Target, a ChsH2 rubredoxin-like zinc ribbon domain-containing protein from Nitrososphaerota (possibly one domain of it): MKKGKFMVPTCISCGSKVWPPSHRCPYCLSKTSLKKIETTGILLEFSSSHIKGKEGVFGLIEMSGIKLIGSFGTPQLKEGMKVKMTRCGVRPDGTAFYSFAPAKA

Starting minibinder, 81 residues: QNSSGGISFRISKSMSPIEVIRLLMNLAQAIGDKKAYRKFERYANDSKKLESFVRKLKRKSSSSDKSRFLVKFRNGNVIAQ

Modelled complex:
């Protein structure tokens, strides 16, 4: 099991979650602070990447008031299914990655 | 159709320019394209460039789905289909 912390900037004034991260809320312009959120969500859409060196299945996930794109280790996916973040981290080039898998009930 | 490489996602035509660019930043991050991510981030911080870019992207859409349009990310570039 991967033990990554996933934290989201959350507006200190209106409570809106901001993703991709920003120190300023786009709705009320107040500052944000990092908050841990639940990382179980709904798969809205998925697609295969054919980009050399970045092949694989990626999905658009809605979870806890944000939408993000993460990778999947299986092509056996269905729009609307529950999914769960299994890992988060930083690639050698410094970019973040987020891995997801189908969630069990 | 994605046989020429890249990755495609559907974008709602009702999304605001800032929401569109943030989705594109998410996509660039997911595939590890730091140059594309920084480019889209600059658009997010420049409202004139943001609106021009997103207007052009939406105008290029030929999708029969009136509520969404397909974008393809390839080689650091985004095209509408």
């Amino acid at each position: 099991m991967k033990k990554g912390k996933f934290m989201v900037p959350t507006c200190i004034s209106c409570g809106s979650k901001v993703w991709p991260p920003s120190h300023r809320c786009p709705y009320c312009l107040s500052k944000t602070s990092l908050k841990k959120i639940e990382t179980t969500g709904i798969l809205l859409e998925f697609s295969s990447s054919h980009i050399k060196g970045k092949e694989g299945v990626f999905g658009l996930i809605e979870m806890s008031g944000i939408k993000l794109i993460g990778s999947f280790g299986t092509p056996q996916l269905k729009e609307g299914m529950k999914v769960k973040m299994t890992r988060c981290g930083v690639r050698p080039d410094g970019t973040a990655f987020y891995s997801f898998a189908p969630a069990k009930a | 159709q994605n046989s020429s490489g890249g990755i495609s996602f559907r974008i709602s035509k009702s999304m605001s320019p800032i929401e569109v660019i943030r989705l594109l930043m998410n996509l660039a991050q997911a595939i590890g394209d730091k140059k594309a991510y920084r480019k889209f981030e600059r658009y997010a911080n420049d409202s004139k460039k943001l609106e021009s870019f997103v207007r052009k992207l939406k105008r290029k859409s030929s999708s029969s789905d009136k509520s969404r349009f397909l974008v393809k990310f390839r080689n650091g570039n985004v095209i509408a289909q």

The site combined an exposed target strand, E45 to S49, a hydrophobic patch of I51, F58, L60 and I69, and flanking loops around P20 and D93. The binder's first strand paired with the target strand, placing I7 and F9 on the patch, while its first helix ran from target P20 across I69 to R91. All structures and binding outcomes here were computed, and none was measured.

Each candidate was built on and compared with the reference, the best design up to that point.

## Candidate 1

With I7→W/K34→A, predicted binding was reduced. W7 kept the isoleucine's packing on target S49, I51 and F58 and added a hydrogen bond to S47, but binder F9 lost touch with F58 and G59. A34 gave up the lysine's contacts with target D93 and T95. Either change could have been costly, and the starting design remained the reference.

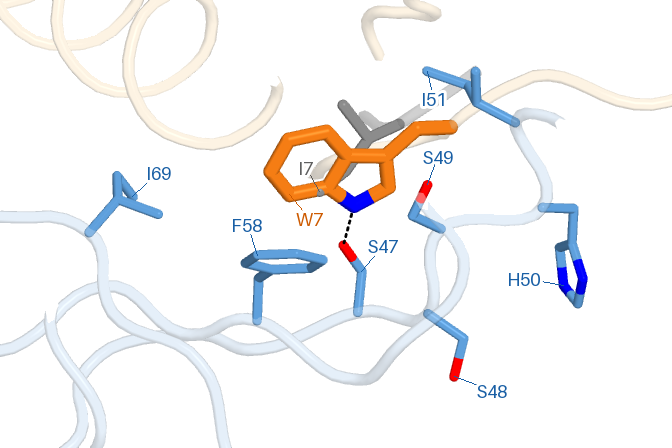
I7→W near target S47, S49, I51 and F58, with the old side chain gray, the new one orange and target residues blue. Each close-up shows one of several predicted models, with close polar atoms joined by dashes; a bond that most other predictions lack is treated as absent in the text.

## Candidate 2

The modelled interaction got weaker with F9→Y/A30→Y. Binder F9 had packed against six target residues, including L60 and I69; tyrosine kept only its packing on F58 and hydrogen-bonded to E45. Y30 retained the alanine's contacts. Backbone hydrogen bonds from binder G6, S8 and R10 disappeared, suggesting that added bulk had disturbed the strand pairing.

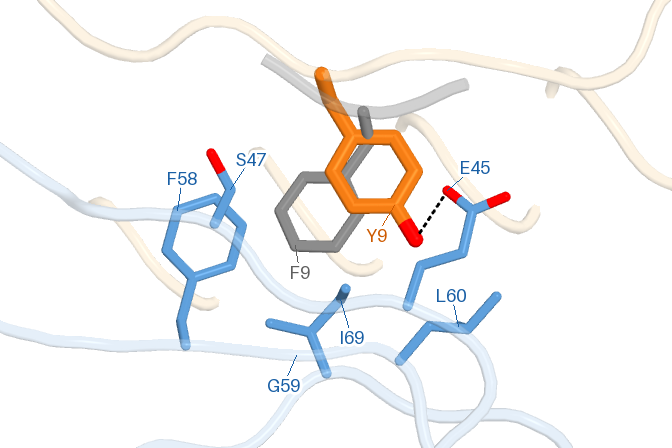
F9→Y among target E45, F58, L60 and I69.

## Candidate 3

G5→L/F9→T was predicted to be damaging. Binder L5 merely grazed target H50 and I51, while T9 exchanged all the ring's packing for a hydrogen bond to target E45. A small polar side chain probably left the hydrophobic patch poorly covered. The backbone bond between binder G6 and target H50 also went.

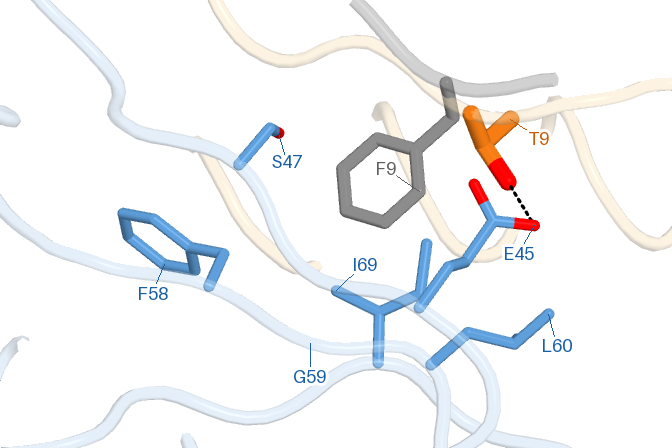
F9→T beside target E45, F58 and L60.

## Candidate 4

S8→I/I31→V improved predicted binding and became the reference. Neither position changed partners: binder residue 8 still bonded through its backbone to target S47, and residue 31 still packed on target I51. Nearby, binder I7 gained target S48 and binder F73 reached I51. Isoleucine favors strand geometry and may have steadied the pairing, although its effect was not isolated.

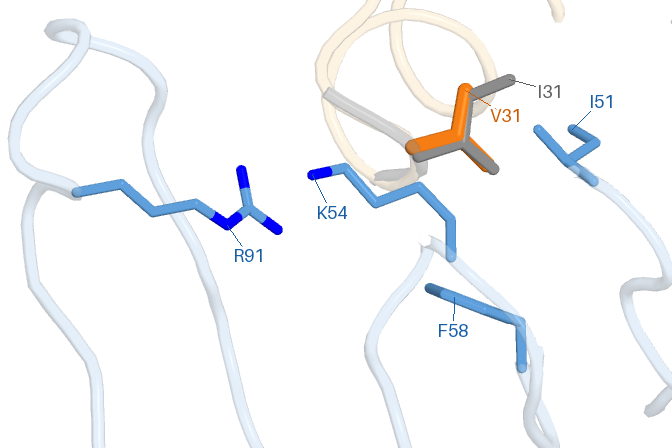
I31→V near target I51, K54 and F58.

## Candidate 5

Predicted binding fell with I7→L/R22→L. Binder L7 held target S47, S49 and F58 but lost S48, and L22 held target P20 but lost P26. Binder I18 picked up P26, while L23 lost target L60. Leucine lacks isoleucine's β-branch and arginine's reach, either of which may have mattered.

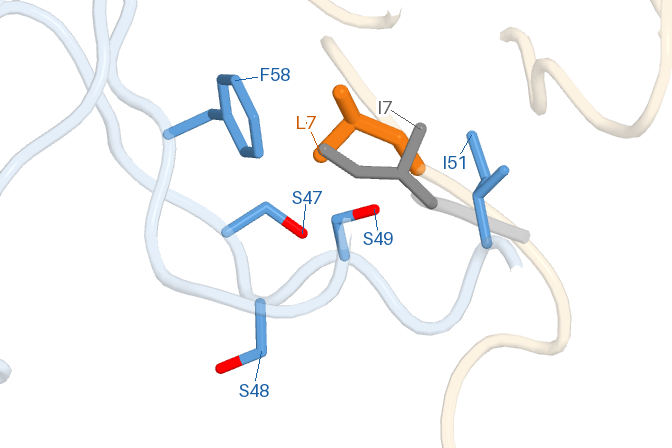
I7→L against target S47, S48, S49 and F58.

## Candidate 6

Q29→L/A30→K/V31→D made the modelled interaction much weaker. Binder L29 moved from target A96 to P20, K30 lost the alanine's backbone bond to target R91, and D31 left target I51 for K54. Two charges now replaced small nonpolar groups at the hydrophobic patch, where shedding their water was probably expensive.

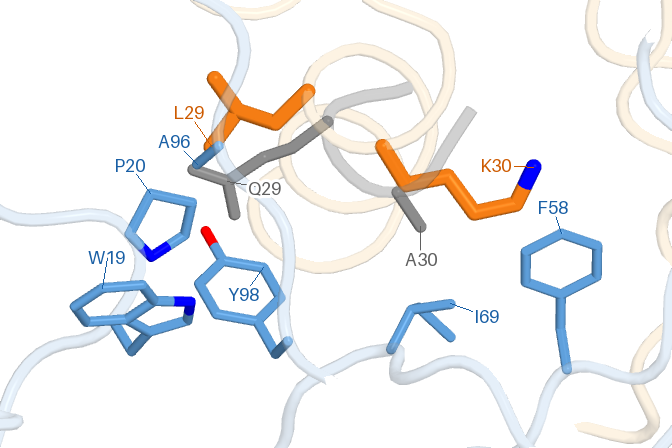
A30→K and Q29→L near target P20, F58, I69 and A96.

## Candidate 7

L23→Y/N26→S/A30→S/V31→A was predicted to be severely damaging. The original residues had covered target I51, F58, L60 and I69, and binder N26 had hydrogen-bonded to target W19 and the K67 backbone. The candidate could not be placed reliably on the target, so there were no new contacts from which to assign a cause.

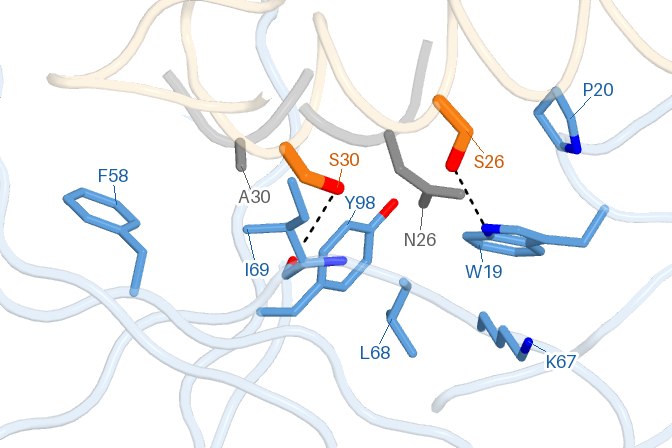
N26→S and A30→S near target W19, F58, K67 and I69.

## Candidate 8

For I7→L/F9→Y/Q29→L, predicted binding was greatly reduced. Binder L7 and Y9 both lost target F58, and L29 shifted from target A96 to W19. Y9 found a hydrogen bond to the target L60 backbone, but binder R10 lost its backbone bond to E45. As in candidate 2, tyrosine at position 9 came with less packing and poorer strand pairing.

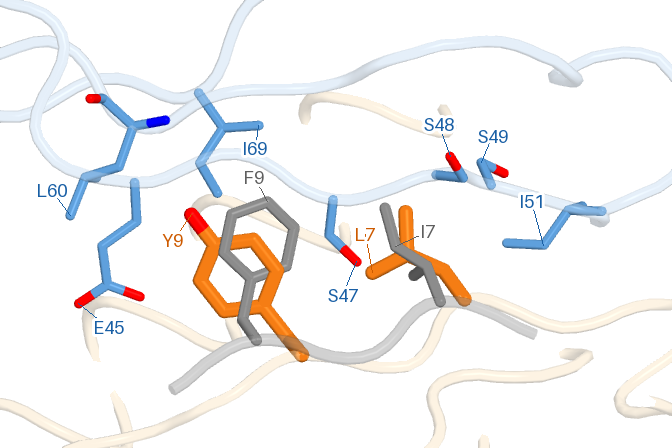
F9→Y and I7→L along target E45, S47, S49 and L60.

## Candidate 9

The modelled interaction got stronger with I18→L/N26→S, and both substitutions were carried forward. Binder L18 packed on target P26 and Y27, where isoleucine had made no lasting contact. S26 replaced the asparagine's bonds to target W19 and K67 with one to the I69 backbone. Binder R22 gained bonds to the backbone of target W19 and P20, and V31 reached F58, so the smaller serine may have let the helix settle closer.

N26→S had also been part of candidate 7, a reminder that a group's outcome cannot be assigned to each member.

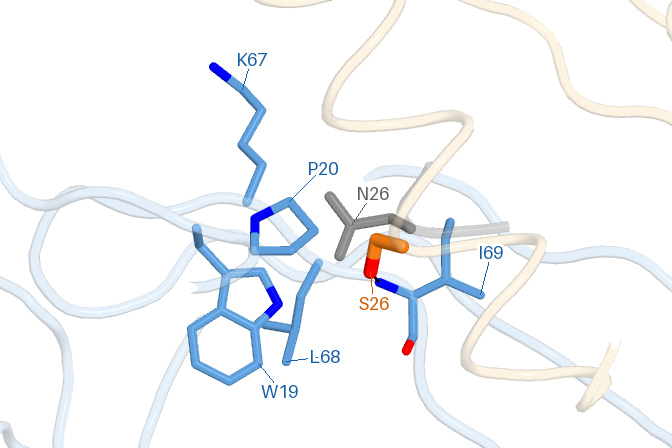
N26→S among target W19, K67, L68 and I69.

## Candidate 10

R22→F/A30→L sharply reduced predicted binding. Binder F22 packed on target W19 and P20, but its ring could not replace arginine's hydrogen bonds to their backbone. L30 kept target F58 while losing I69 and R91. Binder S26 also lost its bond to target I69, as might happen if leucine propped the helix away from the surface.

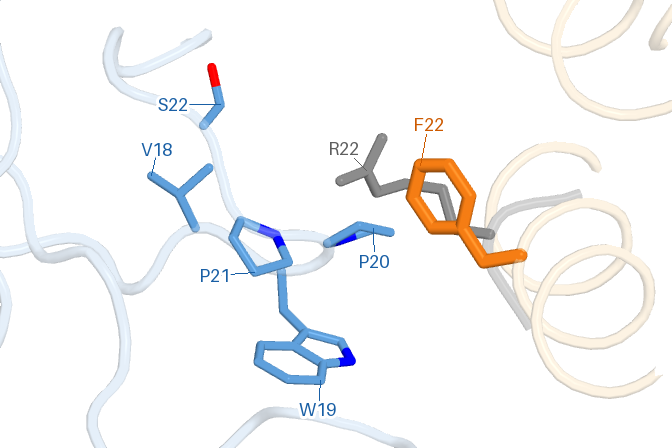
R22→F beside target W19 and P20.

## Candidate 11

A much weaker modelled interaction followed F9→S/V31→Y/K34→R. Binder S9 had only a backbone bond to target E45 in place of the ring's broad packing. Y31 traded target I51 for K54, while R34 reproduced the lysine's contacts. Binder G6 and I7 lost contacts too, suggesting that the strand had loosened without its aromatic anchor.

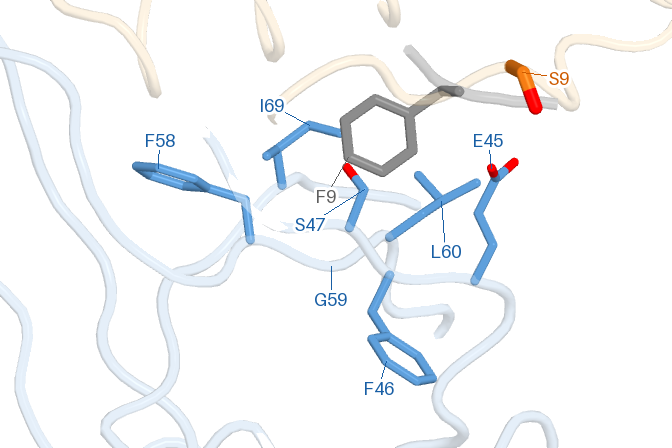
F9→S facing target E45, F58, L60 and I69.

## Candidate 12

F9→V/F73→Y was predicted to be very damaging. Binder Y73 packed on target I51 just as phenylalanine had, whereas V9 made no consistent contact. Binder G6 again lost target H50, and I7 lost S47 and S48. Valine is nonpolar and suits strands, so the likely shortcoming at position 9 was reach.

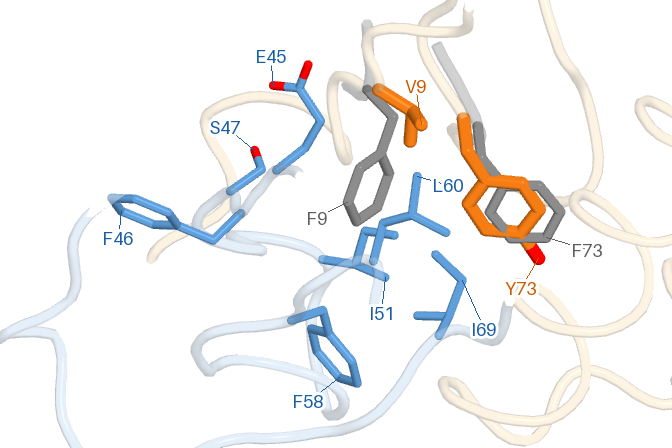
F9→V and F73→Y near target S47, I51, F58 and I69.

## Candidate 13

With S26→T/Q29→R, predicted binding dropped steeply. Binder T26 packed on target W19 and lost the serine's bond to the I69 backbone. R29 left target A96, packing on P21 and hydrogen-bonding to Y98. The binder strand lost contacts at G6 and I7, so the new partners may have come at the price of shifting the whole binder.

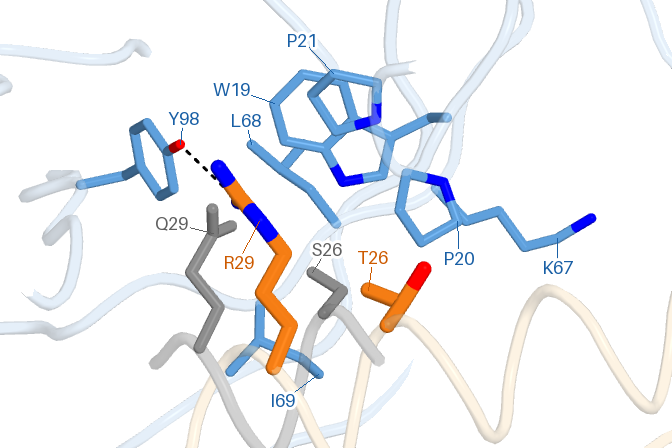
Q29→R and S26→T near target W19, P21, I69 and Y98.

## Candidate 14

S3→E/F9→W/Q29→Y weakened the modelled interaction. Binder E3 lost the serine's hydrogen bond to target H50, and Y29 left target A96 for W19, P21 and Y98. W9 preserved the phenylalanine's packing and added a bond to target E45, but binder R10 lost its backbone bond, packing and salt bridge with that glutamate. The larger ring may have displaced its neighbor.

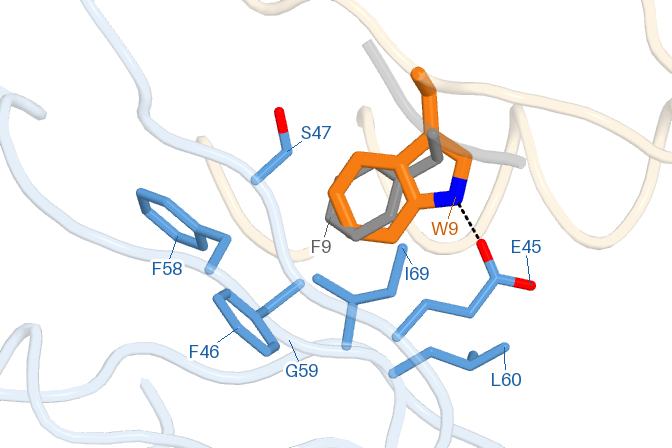
F9→W against target E45, F46, F58 and I69.

## Candidate 15

S4→K/L23→V/E51→N was predicted to be advantageous and gave a new reference. Binder positions 4 and 51 had no persistent target contact before or after. V23 kept target L60 and released I69, which binder S26 now packed against, while binder E19 formed a salt bridge with target K67. A smaller residue at 23 may have eased the helix's fit, though the two other substitutions also made the binder more positive.

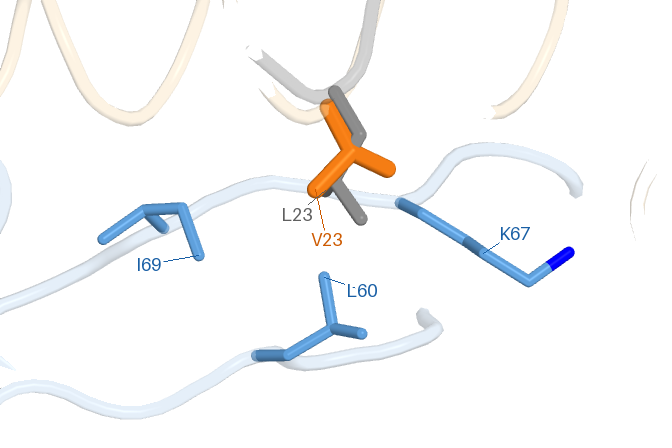
L23→V near target L60, K67 and I69.

## Candidate 16

Predicted binding was far lower with L27→Y/A30→F/K34→Y/R68→N. Binder Y27 and F30 both packed on target F58 and I69, possibly crowding a surface that leucine and alanine had already covered. Y34 lost the lysine's hold on target D93 and T95, and N68 lost the arginine's salt bridge to target E79. Strand contacts at binder G6 and I7 also suffered.

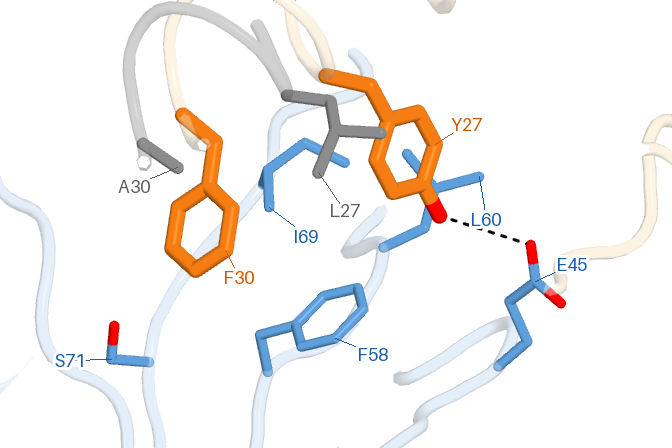
A30→F and L27→Y over target F58 and I69.

## Candidate 17

For I11→L/L18→Q/R74→K/V78→A, predicted binding was improved, and all four substitutions entered the reference. Binder L11 still only brushed target L60, and positions 74 and 78 stayed out of regular contact. Q18 packed on target P26 and Y27 as leucine had, so this spot accepted a polar side chain. Binder R22, V23 and S26 gained packing on target W19, I69 and L68, respectively, but the contacts did not reveal which substitution helped.

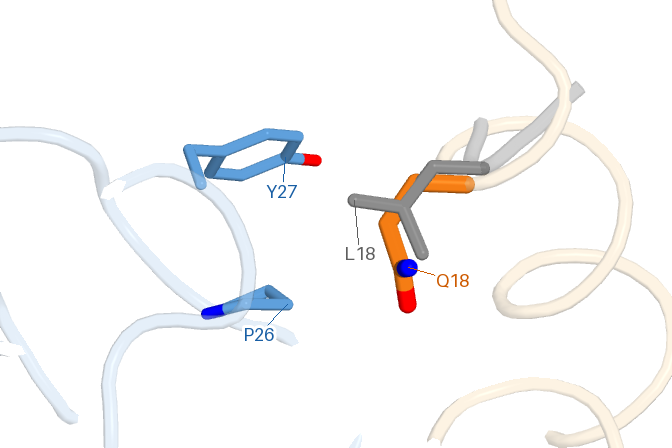
L18→Q beside target P26 and Y27.

## Candidate 18

M25→L/Q29→Y lowered predicted binding. Binder L25 kept the methionine's contact with target P20. Y29 retained target A96 and added W19, P21 and Y98, but lost the backbone bond to R91, while binder R22 stopped packing on W19. The extra aromatic contact apparently did not make up for these losses.

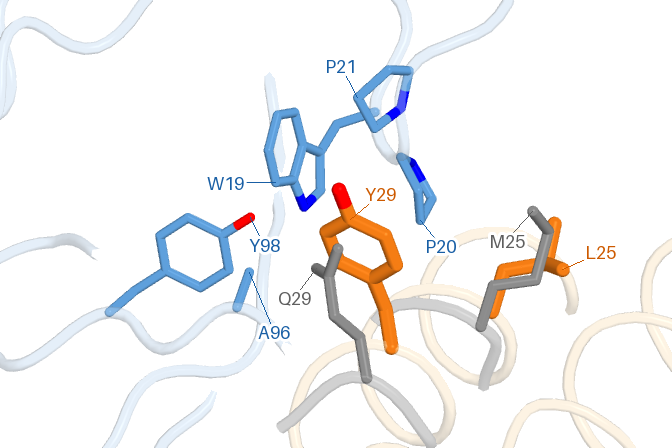
Q29→Y and M25→L among target W19, P20, A96 and Y98.

## Candidate 19

The modelled interaction got much weaker with G6→I/I8→W/L11→I/V31→Y. Binder I6 lost the backbone bond to target H50, perhaps because it required glycine's flexibility, and binder S3 lost its bond to H50 too. W8 kept its backbone bond to target S47, while I11 lost the leucine's faint contact with L60. Y31 added packing and a hydrogen bond at target S49, yet the candidate was dropped.

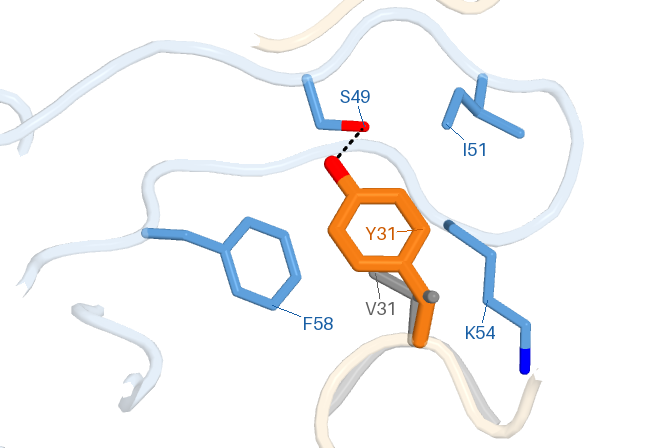
V31→Y near target S49, I51, K54 and F58.

## What the predictions favor

Candidate 17 was the best design overall, with a confidently modelled interface and much stronger predicted binding than the start. It carried S4→K/S8→I/I11→L/I18→Q/L23→V/N26→S/I31→V/E51→N/R74→K/V78→A.

Final sequence: QNSKGGIIFRLSKSMSPQEVIRVLMSLAQAVGDKKAYRKFERYANDSKKLNSFVRKLKRKSSSSDKSRFLVKFKNGNAIAQ

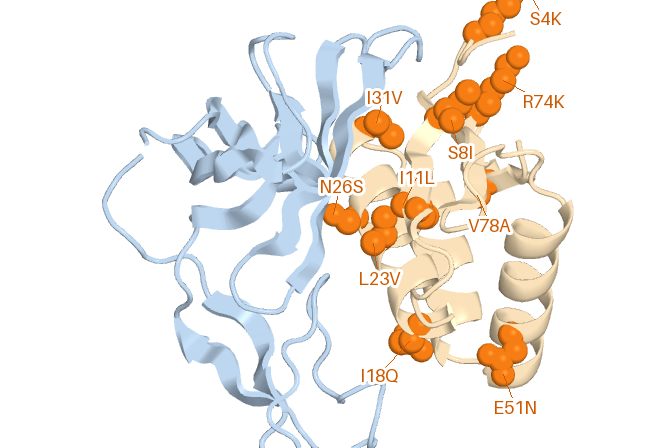
The final complex, with the target pale blue, the binder pale orange and side chains that differ from the start as orange spheres.

Because substitutions always came in groups, the preferences at single positions are inferences. The predictions favor a binder strand paired with target E45, S47 and H50, with glycine at 6, β-branched residues at 7 and 8, and arginine at 10 to meet the glutamate. Phenylalanine at binder position 9 appears to be the main anchor on target F58, L60 and I69: every candidate replacing it, whether with a smaller residue or a larger aromatic, had reduced predicted binding.

On the helix, the models favor compact side chains over the hydrophobic patch: binder V23, S26, A30 and V31, together with L27, with the serine bonding to the target I69 backbone. Around the rim they favor longer polar residues, with binder R22 at target W19 and P20, Q29 at R91 and A96, and K34 at D93. Binder E19 and R68 supply salt bridges to target K67 and E79.

The predictions argue against bulk or charge at binder positions 30 and 31, against replacing R22 with a nonpolar residue, and against gaining side-chain contacts at the expense of the backbone hydrogen bonds that align the binder with the target.